# Designing a minibinder for a DUF3574 protein

The target is a DUF3574 domain-containing protein from a Verrucomicrobiota bacterium.

Target sequence: MKRRIMQKGWVVLALSLVLGAYDPTCGAAPATAVPAAADMPAEWVKTEIYFGRDLPGGQEISRWAWADFMDKVLTQHFPKGLTVYEAYGQMQHADGRIEKQSTWVVAVVHPKDPAIDKTIQEIINVFRKQFNKAQVVHVSTPVISARFYAD

Starting binder: MSEALELLKTVKRVLEFSAVKGDGRLLISFEAEDENGEEEEYEVELESEEEAREFADELRKLLQ

Here is the predicted structure of the unmutated complex.
């Protein structure tokens, strides 16, 4: 039996994000402009998690601590891939002072799935417990389509 | 590292932890509840990144 697991690192497993031809073809005419199976999942969302860098008492989460969290928590839950980028936020206090904070944003495109939602909540809970209730913003956006191009 | 792990045997649960210092030393600060229910703050210095990552893994197992 020939496995179709491409041994090109994570790329083949990232194609498994389509969840083994997760196919909602029941009831729909196949000729109604269905481009690819990945374009017709039941529902896809883009989840963005904004992790605040500030700790209480004026301290900040170090780059080492963040890198460890990425490796040991984030990637363990999303081994097929996720995107991380640095961002910058600010707010104004009632007394007029502007507070600025660096943030890390984690973005993942995934099927709408309660199990994935639970995984995301678990990640957020671990982060907040580990980093003394550091601030987190969680946004989920339905997407019109998601297509993954990898060999 | 054995001293850090022995310290964890006296801890009932970990409330929070983070790594500090960027001067080439790895310090992990954590707050934990001891066997008597008292919350104490601890600071442990690890001699290598590998030891620090392993200690963080152990702390993460005890997070409440």
């Amino acid at each position: 039996m020939k496995r179709r697991i491409m041994q090109k690192g994570w790329v083949v497993l990232a194609l498994s994000l389509v969840l083994g031809a997760y196919d909602p073809t029941c009831g729909a005419a196949p000729a109604t402009a269905v481009p690819a199976a990945a374009d017709m999942p039941a529902e896809w969302v883009k989840t963005e998690i904004y992790f605040g860098r500030d700790l209480p008492g004026g301290q900040e989460i170090s780059r080492w601590a963040w890198a460890d969290f990425m490796d040991k928590v984030l990637t363990q839950h999303f081994p097929k891939g996720l995107t991380v980028y640095e961002a910058y936020g600010q707010m104004q206090h009632a007394d007029g002072r502007i507070e600025k904070q660096s943030t890390w944003v984690v973005a993942v495109v995934h099927p709408k799935d309660p199990a994935i939602d639970k995984t995301i909540q678990e990640i957020i809970n671990v982060f907040r417990k580990q980093f003394n209730k550091a601030q987190v913003v969680h946004v989920s956006t339905p997407v019109i389509s998601a297509r993954f191009y990898a060999d | 590292m054995s001293e850090a792990l022995e310290l964890l045997k006296t801890v009932k649960r970990v409330l929070e932890f983070s790594a500090v210092k960027g001067d080439g030393r790895l310090l992990i600060s954590f707050e934990a509840e001891d066997e008597n229910g008292e919350e104490e703050e601890y600071e442990v210095e690890l001699e290598s990144e590998e030891e620090a990552r392993e200690f963080a893994d152990e702390l993460r197992k005890l997070l409440q």

All structures and outcomes here come from computational prediction, not laboratory measurement.

## The binder's first strand and tail

Is a variant with L to R at position 15 and E to V at position 16 expected to keep, gain or lose binding? It is likely to lose binding. In the baseline, the best design so far, binder L15 grazes target K129 and E16 rests against target N132. The variant has no reliable pose. Arginine might repel K129, but the two mutations cannot be separated.

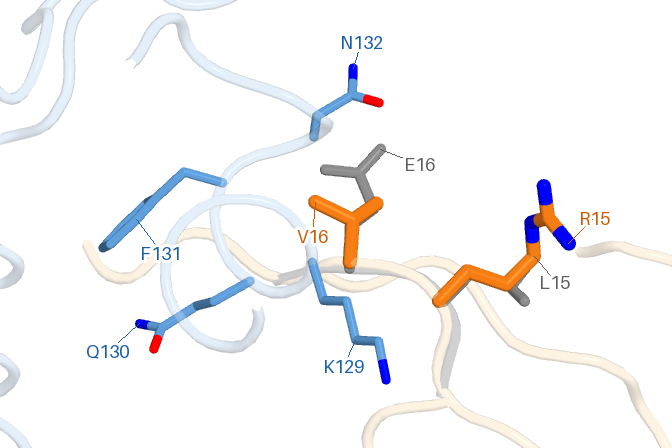
Positions 15 and 16 near target K129 and N132, overlaid on the baseline pose, with old side chains gray, new ones orange and target residues blue. Throughout, dashed lines are the polar contacts of just the one model drawn; only those that persist from model to model count as bonds in the text.

A quick check on L to H at position 15: gain, loss or wash? A predicted loss. Changing this leucine alone leaves the binder's placement uncertain. Its faint contact with target K129 hardly explains that, so it may help support the binder's own fold.

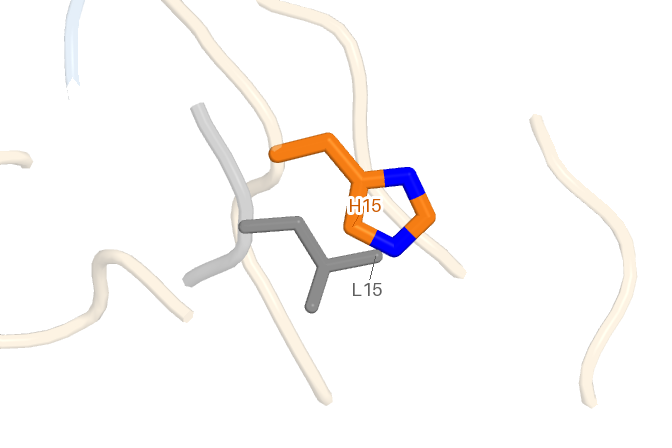
L to H at position 15, with no target residue close enough to draw.

Is L to G at position 63 bad news for binding? Yes, the prediction is unfavorable. L63, in the binder's tail, lies against target K129 and Q130. Glycine removes that side chain and adds flexibility, either of which could explain why no dependable pose emerges.

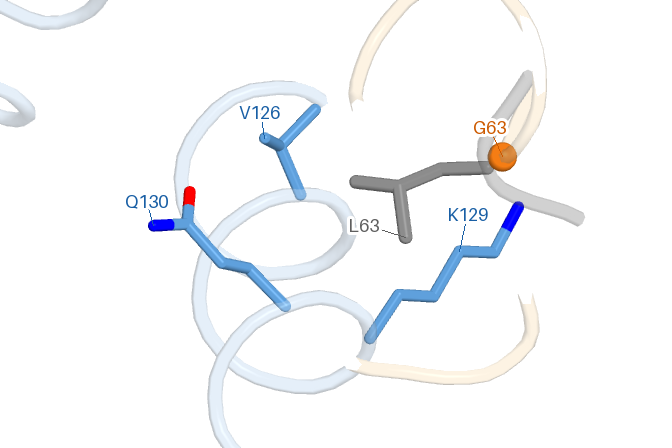
L to G at position 63 near target V126, K129 and Q130, overlaid on the baseline pose.

Does combining A to V at position 19 with L to P at position 63 lose or gain affinity? It loses predicted affinity. Binder A19 hydrogen-bonds through its backbone to target S62 and touches W64. Valine may crowd that spot, while proline may distort the tail beside target Q130. With no convincing pose, both remain guesses.

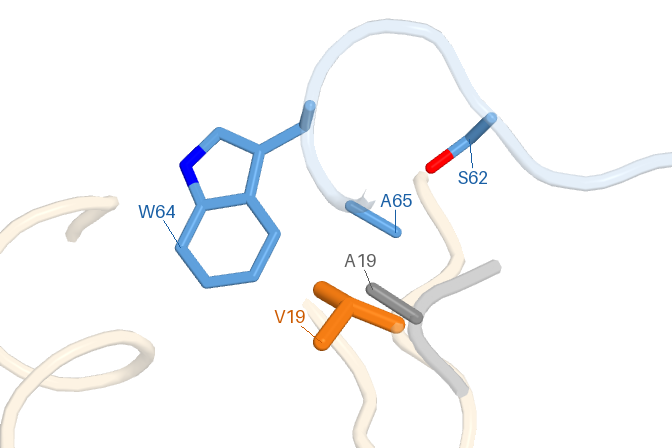
A to V at position 19 near target S62, W64 and A65, overlaid on the baseline pose.

## The binder's second helix

Does the variant with R to N at position 53 hold the target as well as before? No, it is predicted to hold less well. Binder R53 leans on target W64 and forms salt bridges with D68 and D71, despite the like charge of nearby K72. The variant does not dock reliably, probably because short, neutral asparagine cannot replace those bridges.

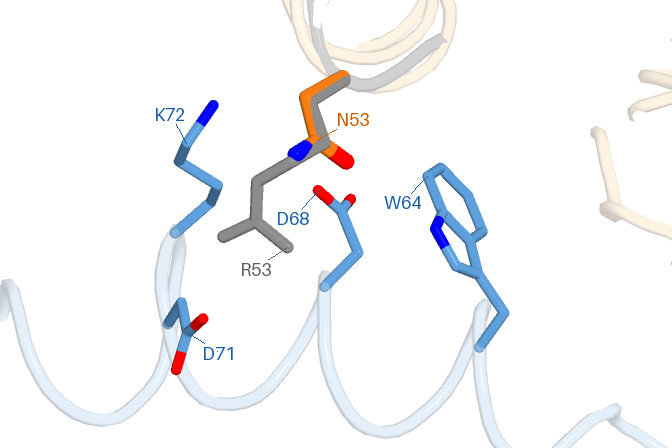
R to N at position 53 near target W64, D68, D71 and K72, overlaid on the baseline pose.

With A to V at position 56 and Q to E at position 64, should binding hold, rise or fall? It is likely to fall. Binder A56 only brushes target D68, and binder Q64 only brushes target K129. Such light contacts do not explain why the variant lacks a trustworthy pose.

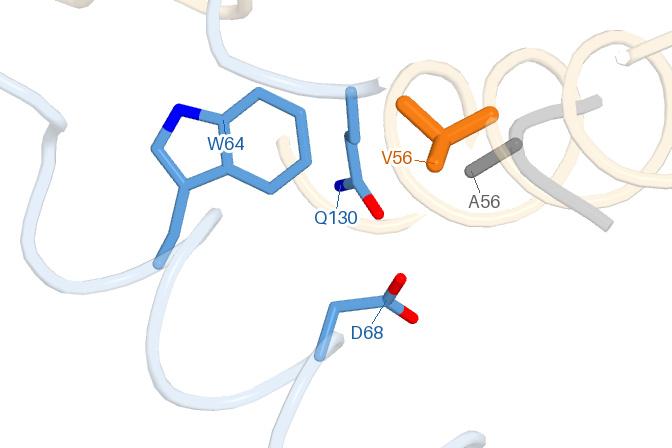
A to V at position 56 near target W64, D68 and Q130.

A to M at position 52, plus L to D at position 63: gain, loss or wash? A computed loss, with placement unresolved. Binder A52 sits against target W64, where methionine may be too long. Aspartate gives up the leucine's nonpolar surface beside target K129 and Q130. Either mutation could be responsible.

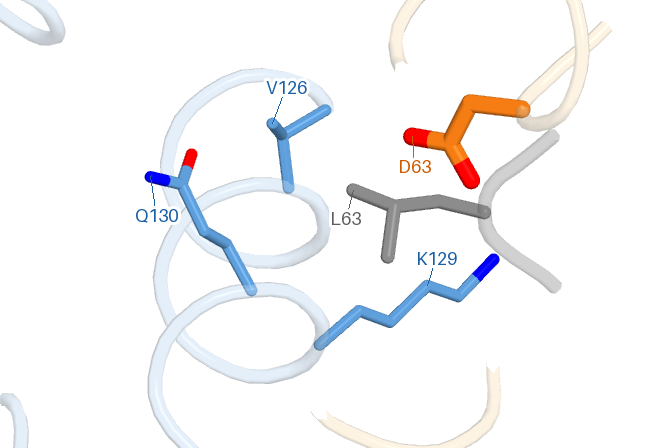
L to D at position 63 near target V126, K129 and Q130, overlaid on the baseline pose.

## The strand facing target Q130 and S62

Is F to T at position 17, with L to I at position 26, bad news? Yes, predicted binding drops. Binder F17 lies against target Q130 and shares a backbone hydrogen bond with it, while loop residue L26 skims target W64. No clear pose remains. Threonine can supply the same backbone groups, so the missing ring or the altered loop may matter.

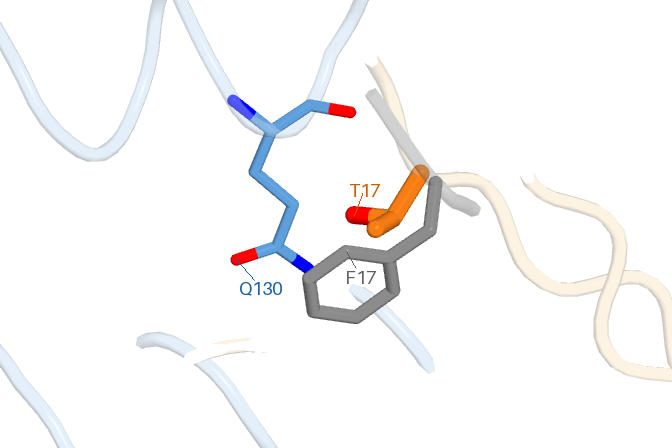
F to T at position 17 near target Q130, overlaid on the baseline pose.

Does F to L at position 17, paired with A to L at position 52, lose or gain affinity? Modelled affinity falls. Leucine keeps position 17 hydrophobic but lacks the flat ring beside target Q130, and at 52 it adds bulk next to target W64. The binding mode is too uncertain to show which matters.

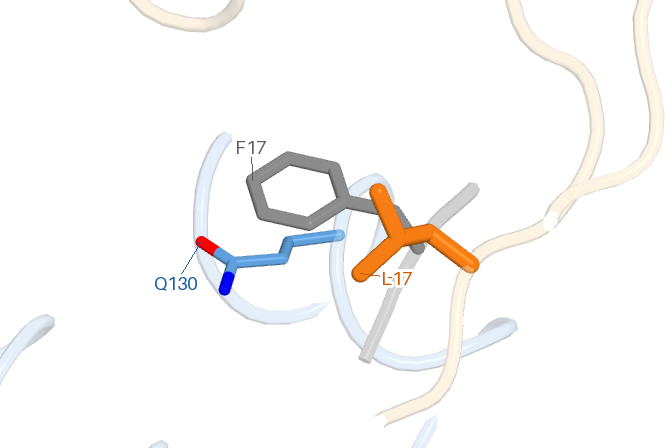
F to L at position 17 near target Q130, overlaid on the baseline pose.

Does the binder hold on as well with E to L at position 16 and R to N at position 60? No, a weaker hold is expected, and the pose is unreliable. Binder R60 forms a salt bridge with target D68, hydrogen-bonds to Q130 and touches V73 and V126. Asparagine probably cannot span these partners, though leucine beside polar target N132 may also contribute.

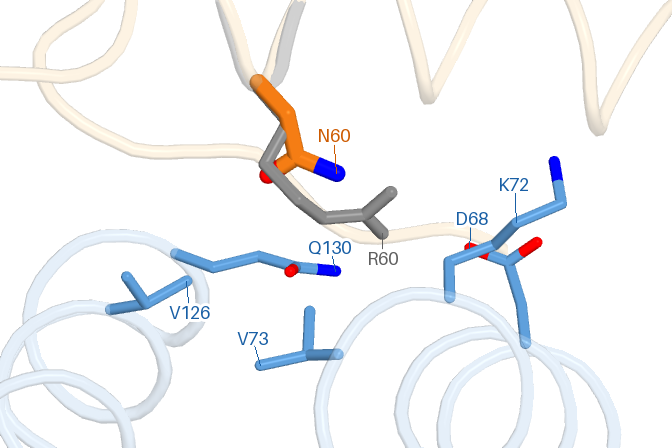
R to N at position 60 near target D68, K72, V73, V126 and Q130, overlaid on the baseline pose.

Will F to I at position 17 and A to S at position 19 keep, gain or lose binding? They are likely to lose it. Both sites make backbone hydrogen bonds in the baseline, to target Q130 and S62 respectively. Removing the ring or adding a hydroxyl may upset this arrangement, but the model offers no firm pose to inspect.

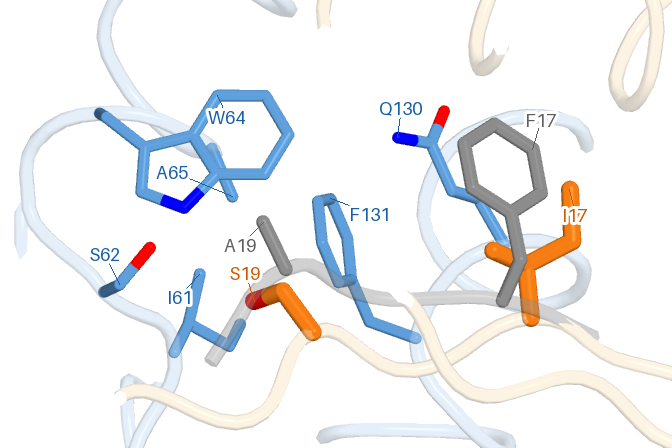
F to I at position 17 and A to S at position 19 near target S62, W64, Q130 and F131.

What about E to H at position 16: gain, loss or wash? A large predicted gain, and this variant becomes the baseline. Histidine rests against target N132, just as glutamate does. Its polar ring may suit the asparagine's amide better, although the contacts alone do not explain so large an effect.

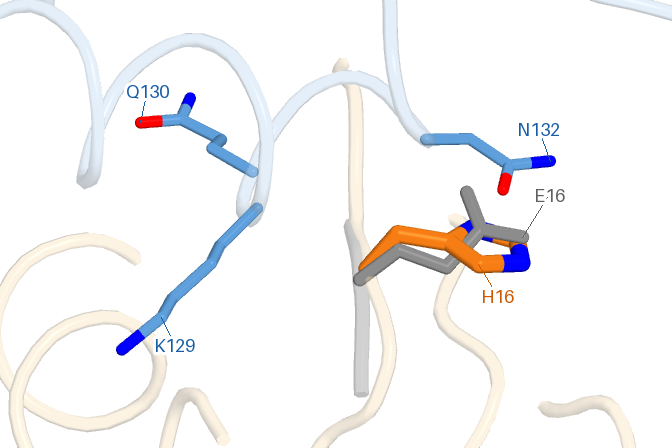
E to H at position 16 near target K129, Q130 and N132.

Is A to G at position 19, together with A to F at position 56, bad news? Yes, computed binding weakens. Binder G19 adds a backbone-to-backbone hydrogen bond with target S62 but stops touching W64, while F56 meets target W64, A65 and D68. Elsewhere, binder V20, I28 and R53 gain packing against target Q59, W64 and D68, respectively. However, binder R53 leaves W64, D57 stops packing against target K72, and R60 loses its hydrogen bond to target Q130. Those losses along the helix may outweigh the gains.

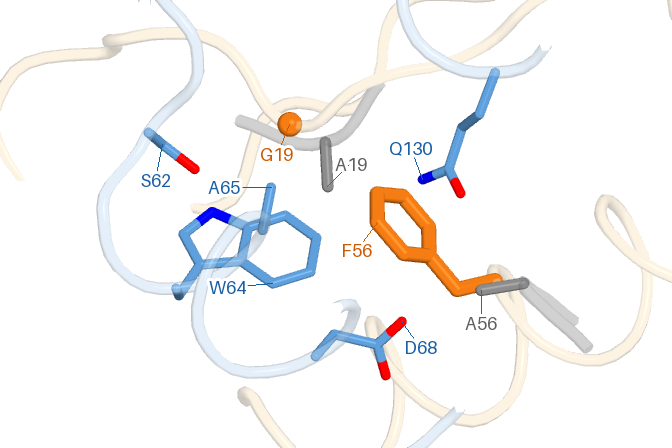
A to G at position 19 and A to F at position 56 near target S62, W64, A65 and D68.

## The loop between the binder's first two strands

Does G to D at position 22, with L to I at position 27, lose or gain affinity? It gains predicted affinity, and both mutations join H16 in the baseline. Neither site touches the target consistently before or after, so contacts give no explanation. Replacing glycine might steady the loop, and isoleucine generally suits strands such as the one holding position 27.

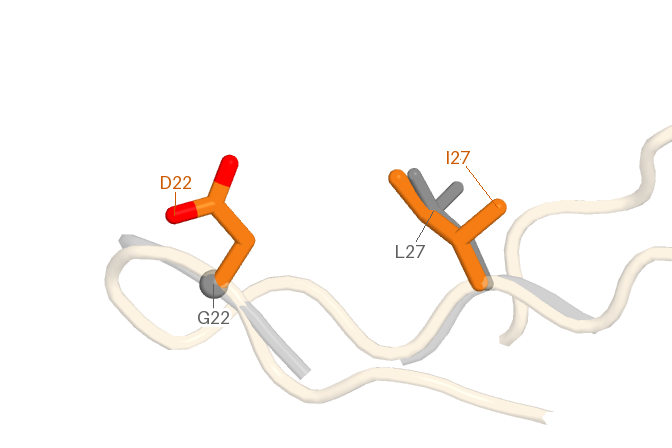
G to D at position 22 and L to I at position 27, with no target residue close enough to draw.

Does the variant with L to P at position 26 still hold on as well? No, its modelled hold is weaker. In this baseline, binder L26 sits against target W64, whereas the proline finds no lasting partner. Losing contact with the tryptophan plausibly explains the decline.

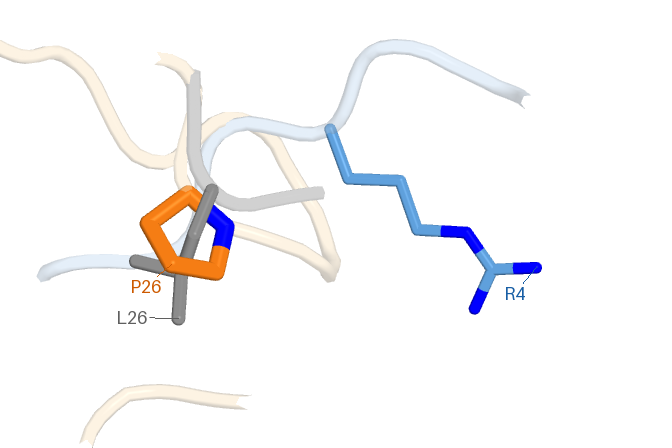
L to P at position 26, with the old binder overlaid on the new pose and target R4 drawn.

Is A to G at position 19, combined with L to P at position 26, expected to keep, gain or lose binding? It is likely to gain binding, and the pair is carried forward. Binder G19 trades its W64 contact for backbone pairing with target S62, and this time P26 does reach W64. Binder S18 and V20 pick up target L55 and Q59. Against that, binder K21 loses its packing and E49 its hydrogen bond with W64, D57 stops packing against target K72, and R13 nears the like charge of target K129.

Only G19 separates this variant from the previous one, so glycine helps when proline is present, perhaps by letting the strand and loop settle closer.

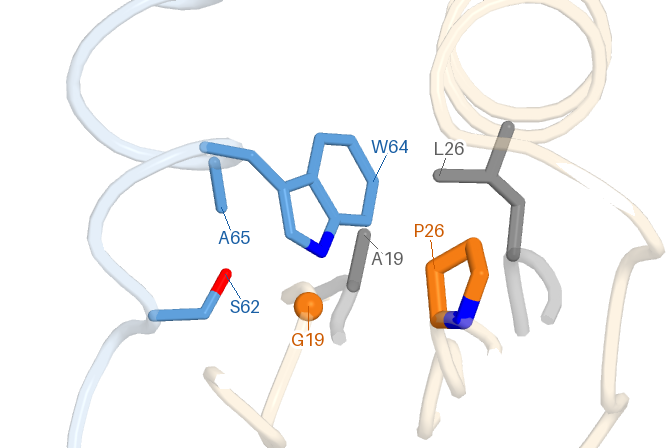
A to G at position 19 and L to P at position 26 near target S62, W64 and A65.

## The surface around target W64

I to V at position 28, with A to F at position 56: gain, loss or wash? A predicted wash, so the baseline stays. Valine on the second strand preserves contact with target W64, and F56 covers W64, A65 and D68 where alanine only skims D68. Binder K21 gains a backbone hydrogen bond to W64, but binder R53 approaches positive target K72, possibly offsetting any benefit.

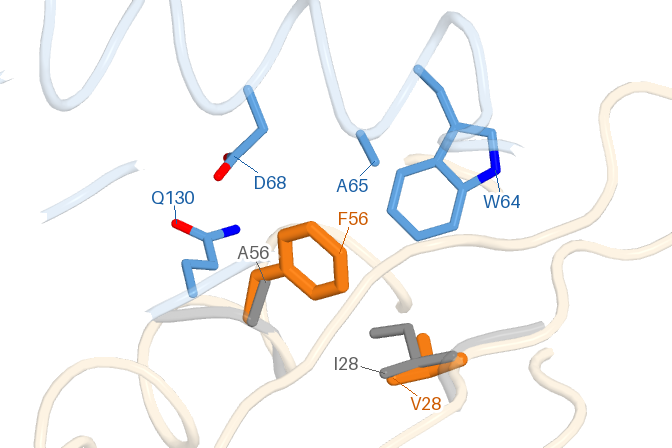
I to V at position 28 and A to F at position 56 near target W64, A65, D68 and Q130.

Is E to I at position 43, with A to F at position 56, bad news? It is neither good nor bad in the prediction, and the baseline stands. Position 43, on the third strand, loses its faint contact with target Q59. F56 again covers target W64, A65 and D68, and binder K21 again bonds to W64. More contact does not necessarily improve a design.

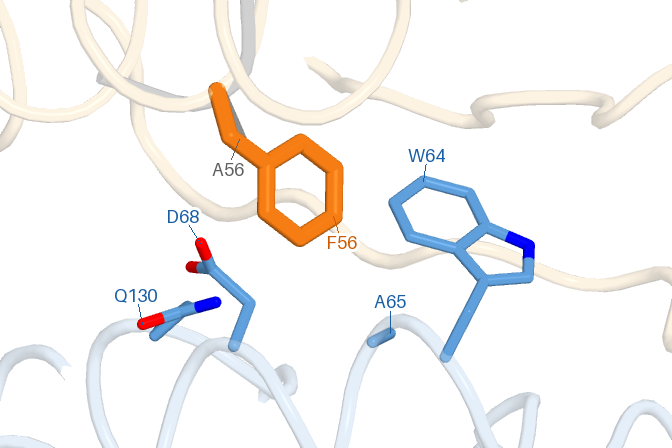
A to F at position 56 near target W64, A65, D68 and Q130.

## What the target wants

The best design carries H16, G19, D22, P26 and I27, and its predicted binding is far better than that of the starting binder.

Final binder: MSEALELLKTVKRVLHFSGVKDDGRPIISFEAEDENGEEEEYEVELESEEEAREFADELRKLLQ

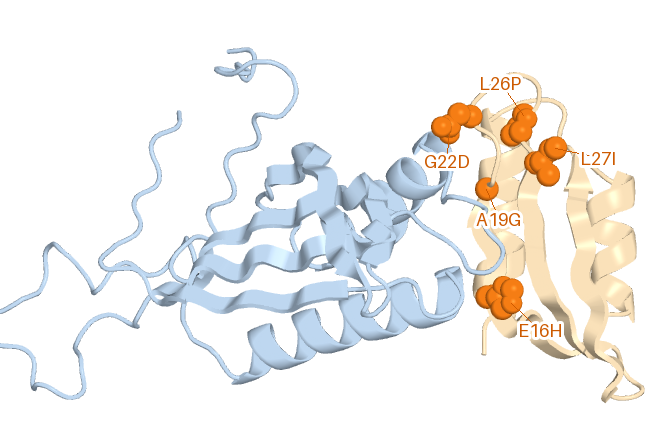
The final complex, with the target pale blue, the binder pale orange and side chains that differ from the start as orange spheres.

The predictions favor a binder strand anchored by backbone hydrogen bonds, from F17 to target Q130 and from G19 to target S62. Histidine at 16 brings the clearest benefit and, in the final model, hydrogen-bonds to target N132. That model also shows binder D22 forming a salt bridge with target R53.

Target W64 is cradled by binder P26, I28, E49, A52 and R53, a largely nonpolar set of contacts. The charged target helix favors complementary charges: long arginines at binder positions 53 and 60 reach D68, the former also reaches D71, and binder D57 pairs with K72. Leucine at 63 covers target K129 and Q130.

The predictions argue against histidine at 15, asparagine at 53, glycine at 63, and proline at 26 without glycine at 19. They also lean toward keeping F17, A52 and R60, though these change only in paired mutations. Phenylalanine at 56 adds contact but brings no predicted gain in any combination tried.